A proline in a loop of the target, the AMP-binding enzyme C-terminal domain-containing protein from an Actinomycetes bacterium, offers a nonpolar surface in a site rich in acidic residues. A 94-residue minibinder meets this site with its second and third helices. All structures and outcomes here are computed predictions, and real binding may differ.

Target sequence: MVRCSSGPSPNVIPKEVEEVLDALDGVLESAVVGRPDADFGEVVVAVVVGEPGVTVDPEVLRLKARERLAGFKVPKQVLIVDELPRNALGKVEKARIRGDLAGLDADPNGLARMA

Starting binder, the first lead: SFEEAIQKLINNIKNEYKEVLKLIEELRKEGKSSEEILEIVQRIAKVQKAIFKKKMYNIRQQFKDNDKEGRKRMKKIYKFFRAEIEDLLEIAAQ

Computed backbone of the complex, before any changes:
């Protein structure tokens, strides 16, 4: 489970955001992590797998999430991937996602390889 | 029908679970280590996931007029499939 920063803004619980995203039409599964940010301390990033045969627009997902989440809980960034990284026991490996996001800060194209 | 396709998919998931569980037991009796068994089950799980996603795609194409409730049911079945896979991986790792 990913902990979000306890800075000046309220804490965001990843599972709450994931449950909202997973309920949206076209979303098969999601993973929500915190990403360090120079201005906000930590921001919410969602990594989403679309249902097979469905093209999903990250901005549409953000707008739909805003209908159900307080504004500060809405992911600042939504990234669409083919599959979530998983460990040997089949659990989503959020440390890998966070590492890939850190690499994106240094190389913006790095996140495309997360699936 | 859509209902028939759904029931077939659920039955396949249950049957695959039993088959892999039986395979794990057989490999243990042969003296395979937990690491060896886990690697085998991981490879099977990868293939099963690809096949399951293809079945989801095919069902979506065959029943394009299906409503939101049918799509929610498909996602629920996917979660069931994922849980079964995770359980098998945990069993293999013991």
């Amino acid at each position: 489970m990913v902990r979000c920063s306890s800075g000046p803004s309220p804490n965001v619980i990843p599972k709450e955001v994931e449950e909202v995203l997973d309920a949206l039409d076209g979303v098969l599964e999601s993973a929500v992590v915190g990403r360090p940010d120079a201005d906000f301390g930590e921001v919410v990033v969602a990594v989403v797998v679309g249902e097979p045969g469905v093209t999903v627009d990250p901005e549409v997902l953000r707008l739909k999430a805003r209908e159900r989440l307080a504004g500060f809980k809405v992911p600042k960034q939504v990234l669409i991937v083919d599959e979530l990284p998983r460990n040997a026991l089949g659990k989503v490996e959020k440390a890998r996602i966070r590492g890939d996001l850190a690499g994106l800060d240094a190389d913006p194209n790095g996140l495309a390889r997360m699936a | 029908s859509f209902e028939e396709a759904i029931q077939k998919l659920i039955n396949n998931i249950k049957n695959e679970y039993k088959e892999v569980l039986k395979l794990i037991e057989e490999l243990r009796k042969e003296g395979k280590s937990s690491e060896e068994i886990l690697e085998i089950v991981q490879r099977i799980a990868k293939v099963q996931k690809a096949i399951f996603k293809k079945k989801m795609y095919n069902i979506r194409q065959q029943f394009k007029d299906n409503d939101k409730e049918g799509r929610k049911r498909m996602k629920k079945i996917y979660k069931f499939f994922r849980a079964e896979i995770e359980d098998l991986l945990e069993i293999a790792a013991q």

## Variant 1

In Q42N/R71M/K79P, the original Gln42 packs against target Ala88 and hydrogen-bonds to its backbone, Arg71 forms a salt bridge with target Asp25, and Lys79 grazes target Asp22. The variant ranks level with the start and is set aside. Asn42 keeps the hydrogen bond, Met71 brushes target Glu51, and Pro79 makes no lasting contact. The Asp25 bridge and another between binder Lys75 and target Glu51 disappear at no evident net cost.

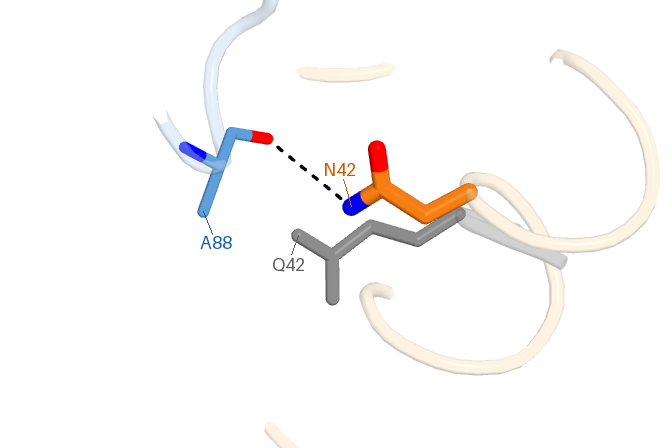
Q42N beside target Ala88, with the old side chain gray, the new one orange and the target blue. These views use one predicted model apiece and draw its polar contacts as dashes; the text counts only contacts that most of the models share.

## Variant 2

Y57A/Y78S removes aromatic rings: Tyr57 lies against target Pro52 and Gly53, while Tyr78 covers target Leu28 and Glu29 and hydrogen-bonds to the latter. The result ranks far lower, with no reliable placement on the target. Lost packing is a plausible cause, though the effects of the mutations cannot be separated.

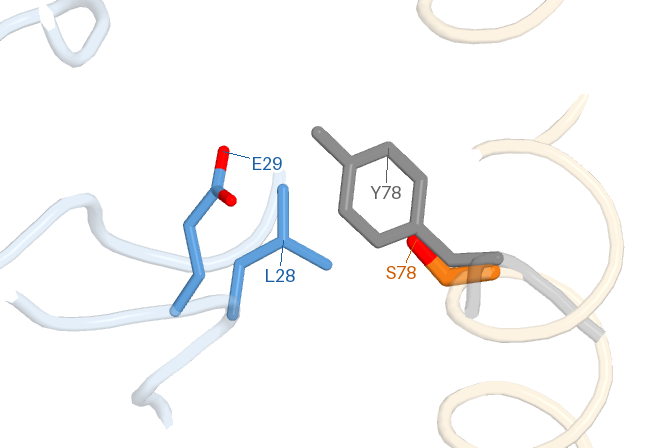
Y78S laid onto the earlier pose, near target Leu28 and Glu29.

## Variant 3

Y17R/K72Q changes residues in helices 1 and 3 that have no stable target contact. Predicted affinity rises, and this becomes the current lead. Arg17 stays out of the interface, while Gln72 hydrogen-bonds to the backbone of target Ala23. That bond may help, but Y17R could also contribute.

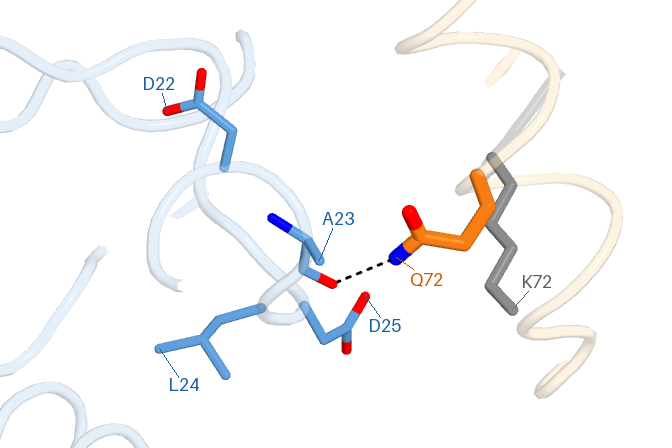
K72Q with target Asp22, Ala23, Leu24 and Asp25.

## Variant 4

K29G/Y57K/Y78R replaces noncontacting Lys29 in helix 1 and puts positive charges in place of the tyrosines over target Pro52 and Leu28. It underperforms badly in silico, and no dependable complex emerges. Flexible charged chains may substitute poorly for one or both rings, and glycine may also loosen its helix.

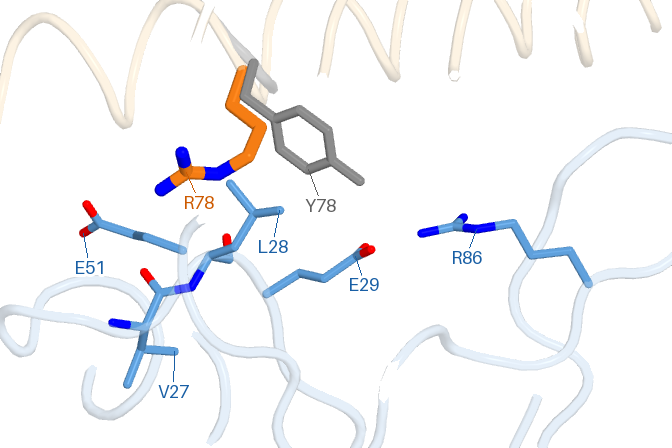
Y78R laid onto the earlier pose, with target Val27, Leu28, Glu29, Glu51 and Arg86.

## Variant 5

K32P/K76D/I85V alters Lys32 in a binder loop and Lys76 and Ile85 in helix 3, none in steady contact with the target. The variant is predicted to bind better and becomes the current lead. The new residues also lack target partners, and both the Gln72 bond to target Ala23 and the Lys75 salt bridge to target Glu51 vanish. These contacts do not explain the gain, though proline might stiffen the loop.

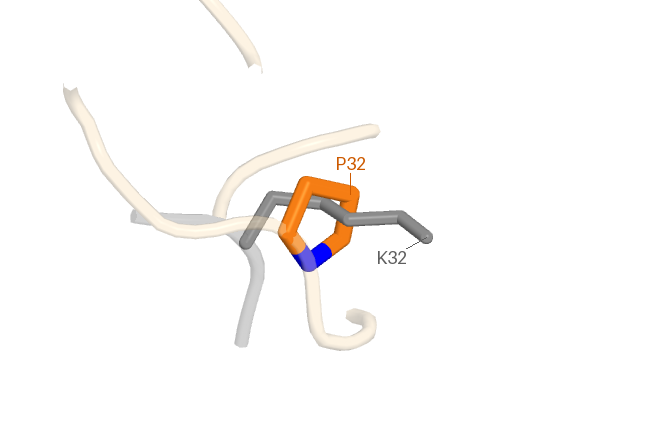
K32P, with the old binder laid onto the new pose.

## Variant 6

A50K/K54Q moves a positive charge along helix 2, between positions that do not engage the target. Predicted affinity holds steady, and the current lead stays. Neither new side chain finds a partner, which probably accounts for the tolerance.

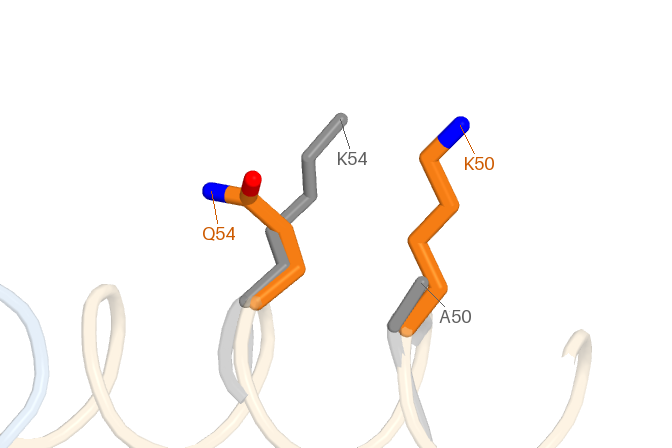
A50K and K54Q on the binder.

## Variant 7

K14R/E25K changes helix 1 residues outside the interface. The ranking hardly moves, and neither mutation is kept. Arg14 and Lys25 likewise make no stable contact, so extra positive charge here seems to offer little despite the acidic site.

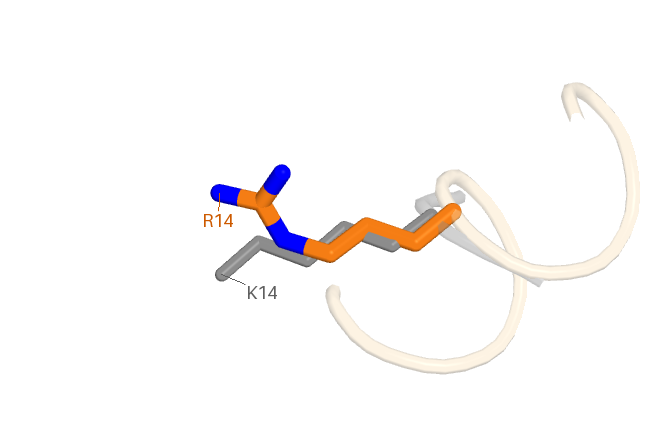
K14R on the binder.

## Variant 8

In L38F/K75Q, Leu38 only skims target Ala88, whereas Lys75 hydrogen-bonds to the backbone of target Asp22, Leu24 and Val27 and rests against target Glu51. Predicted affinity falls sharply, and the binder's position becomes uncertain. Neutral glutamine probably cannot replace an ammonium group among clustered backbone carbonyls, although the bulk of Phe38 may matter too.

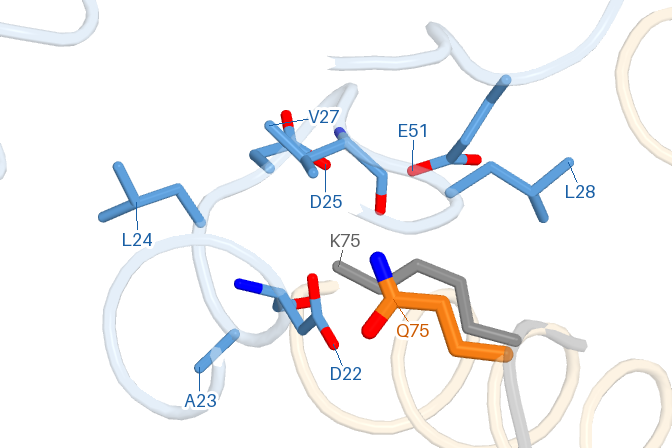
K75Q laid onto the earlier pose, amid target Asp22 to Asp25, Val27, Leu28 and Glu51.

## Variant 9

K14R/K54Q combines earlier mutations at lysines with no lasting target contact. It performs on a par with the current lead in silico and is not adopted. Both replacements again stay clear of the target, consistent with variants 6 and 7.

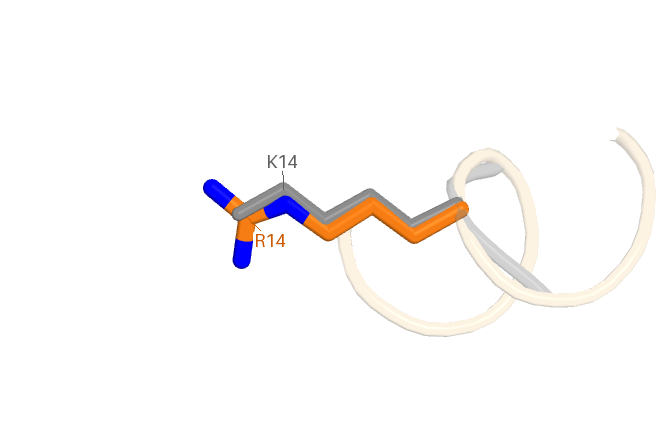
A close view of binder mutation K14R.

## Variant 10

Q42F/E90M replaces the glutamine bonded to the backbone of target Ala88 and the glutamate paired with target Lys91. This variant is predicted to bind worse. Phe42 still leans on Ala88 but has no side-chain donor, and Met90 merely brushes target Leu89. Nonpolar contact apparently fails to repay the lost polar interactions.

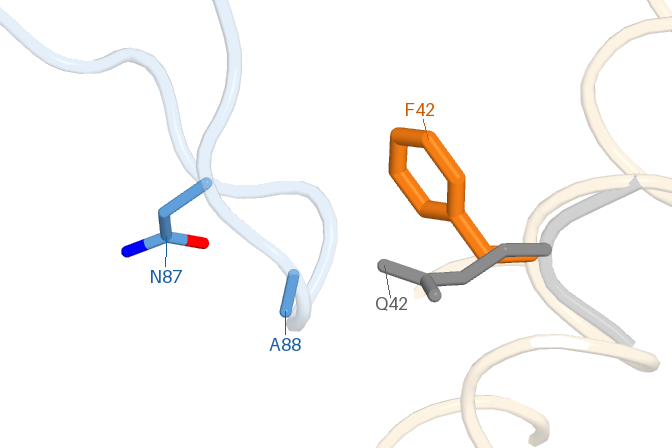
Q42F beside target Asn87 and Ala88.

## Variant 11

Y57K/R60M/E86K changes Tyr57 over target Pro52 and Gly53, Arg60, which bridges to target Glu51 and touches target Val54, and Glu86, which pairs with target Arg86 and Lys91. It ranks far below the current lead.

Lys57 still meets target Pro52 and Met60 lies against target Glu51, but Lys86 only grazes target Leu89. Nearby contacts shift too: binder Lys53 leaves Pro52, binder Arg82 loses its bridge to target Glu29, and binder Lys75 regains one to Glu51. Lost salt bridges and a charge reversal beside a basic loop are likely contributors.

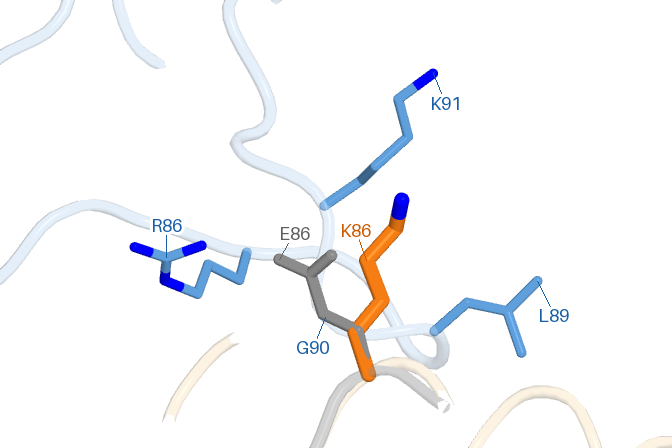
E86K with target Arg86, Leu89, Gly90 and Lys91.

## Variant 12

Y57F/L89D removes the hydroxyl from the ring over target Pro52 and Gly53 and puts a charge at binder Leu89, which packs against the target's own Leu89. A steep fall in predicted affinity follows, with no trustworthy pose. Since phenylalanine keeps the ring, aspartate in a hydrophobic contact is the likelier cause.

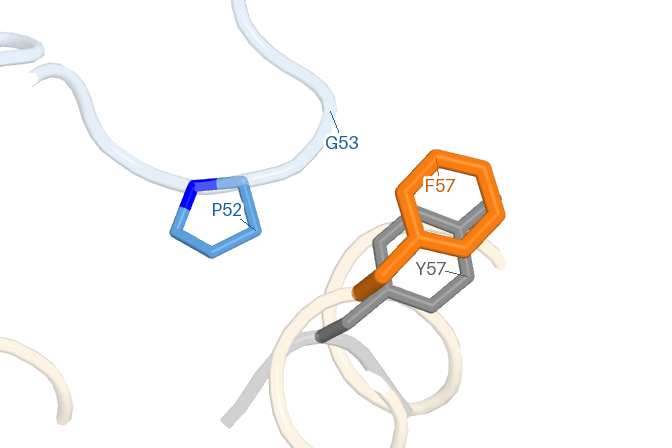
Y57F near target Pro52 and Gly53.

## Variant 13

R60K/Y78H alters the arginine on target Glu51 and Val54 and the tyrosine on target Leu28 and Glu29. The pair is predicted to bind much worse, and the complex cannot be modelled with confidence. Charge and aromaticity survive, suggesting that reach or hydrogen-bond geometry matters at one or both positions.

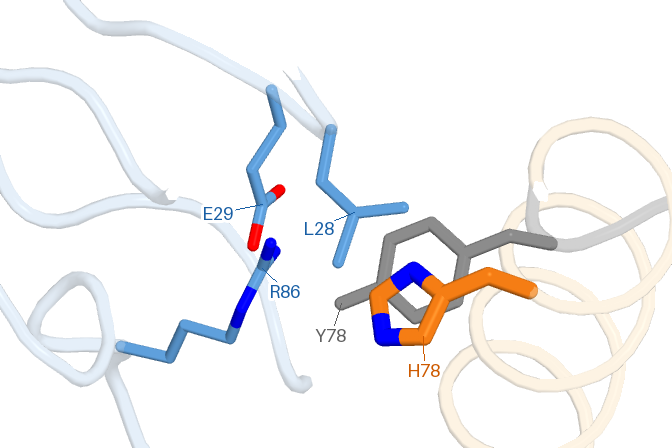
Y78H with target Leu28, Glu29 and Arg86.

## Variant 14

L38M/R82V changes Leu38, at the fringe of target Ala88, and Arg82, which bridges to target Glu29 but lies against the like-charged target Arg86. Predicted affinity is about unchanged, so the current lead stands. Met38 settles against Ala88, Val82 scarcely reaches Arg86, and binder Lys49 loses its bridge to target Glu83. Added packing and reduced repulsion may offset the lost bridges.

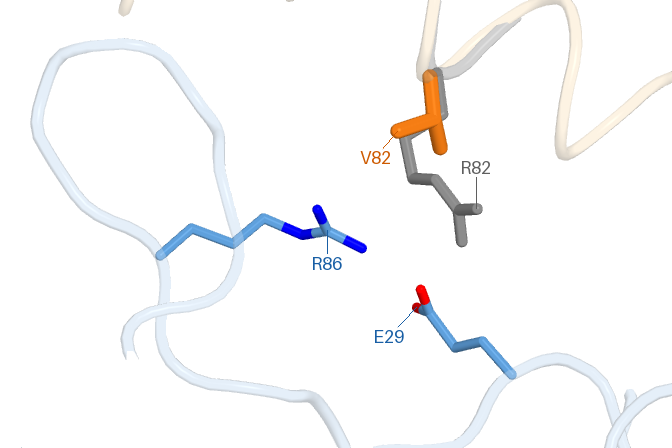
R82V beside target Glu29 and Arg86.

## Variant 15

K8R/V47L/Y57K replaces noncontacting Lys8 and Val47 along with the tyrosine on target Pro52 and Gly53. It ranks alongside the current lead and is not carried forward. Arg8 and Leu47 gain no partners, while Lys57 covers the same target residues, probably with its aliphatic stem. The ring thus looks dispensable, pointing to the accompanying mutations in variants 4 and 11.

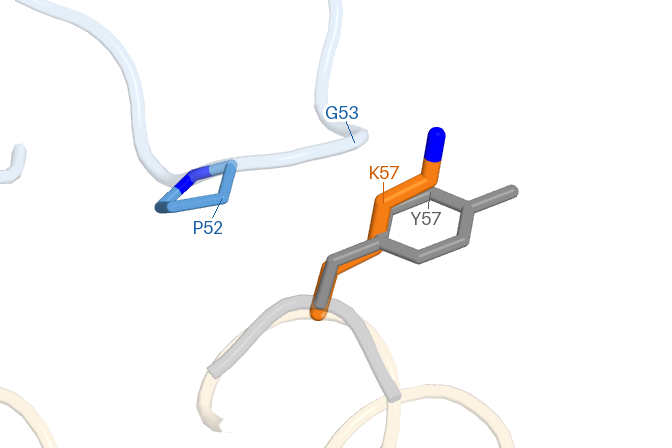
Y57K with target Pro52 and Gly53.

## Variant 16

K75Y/E86T exchanges the lysine bonded to the backbone of target Asp22, Leu24 and Val27 and the glutamate bridging target Arg86 and Lys91. In silico, it underperforms by a wide margin. Tyr75 packs against and hydrogen-bonds to target Gly26 and Glu51, and Thr86 touches Lys91 without a salt bridge. These neutral contacts seem to be poor substitutes, though neither mutation is tested alone.

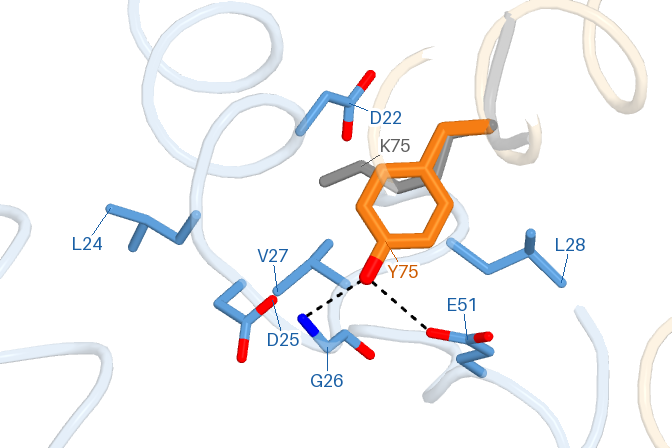
K75Y among target Asp22, Leu24 to Leu28, and Glu51.

## Variant 17

R71T/Q72H changes Arg71, paired with target Asp25, and Gln72, now only brushing target Asp22 and Ala23. The variant ranks much lower. Thr71 makes glancing contact with target Glu51, and His72 has no steady partner. Because variant 1 loses the same salt bridge without penalty, the contacts alone do not explain this. Threonine's weaker helix preference, the histidine or the different background could be involved.

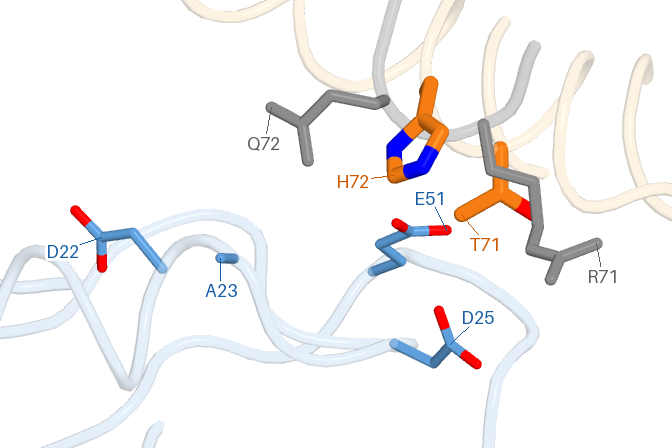
R71T and Q72H with target Asp22, Ala23, Asp25 and Glu51.

## The final design and what the target favors

The best design is variant 5, carrying Y17R/K32P/K72Q/K76D/I85V. It ranks far higher than the start and has a confidently predicted interface, although its mutations lie outside the main contacts.

Final sequence: SFEEAIQKLINNIKNERKEVLKLIEELRKEGPSSEEILEIVQRIAKVQKAIFKKKMYNIRQQFKDNDKEGRQRMKDIYKFFRAEVEDLLEIAAQ

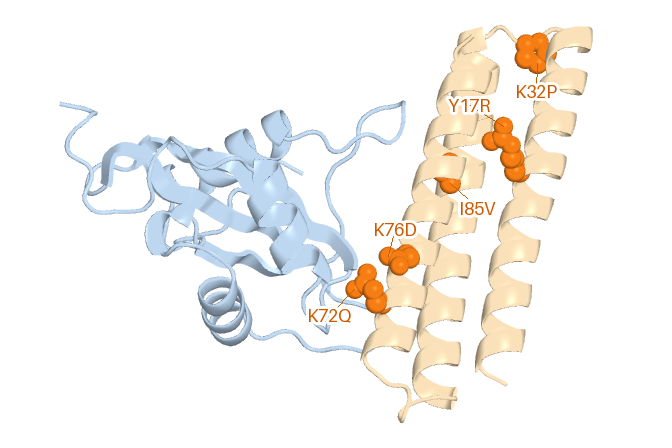
The final complex, with the target pale blue, the binder pale orange and side chains that differ from the start as orange spheres.

On binder helix 3, the predictions favor a lysine at 75 for the backbone of target Asp22, Leu24 and Val27, and a tyrosine at 78 across target Leu28 and Glu29. They also favor glutamates at 86 and 90 facing the target's Arg86 to Lys91 loop, with a hydrophobic residue at 89 against target Leu89. On helix 2, they favor an amide at 42 for the backbone of target Ala88 and an arginine at 60 for target Glu51. Binder Lys53, Met56 and position 57 cover target Pro52, with either tyrosine or lysine serving at 57.

These preferences are inferred from combined mutations. Binder position 82 and several positions outside the interface appear tolerant. The predictions argue against replacing binder Lys75 or Tyr78, removing the negative charge at 86, placing an acid at 89, making both 42 and 90 nonpolar, or combining Thr71 with His72.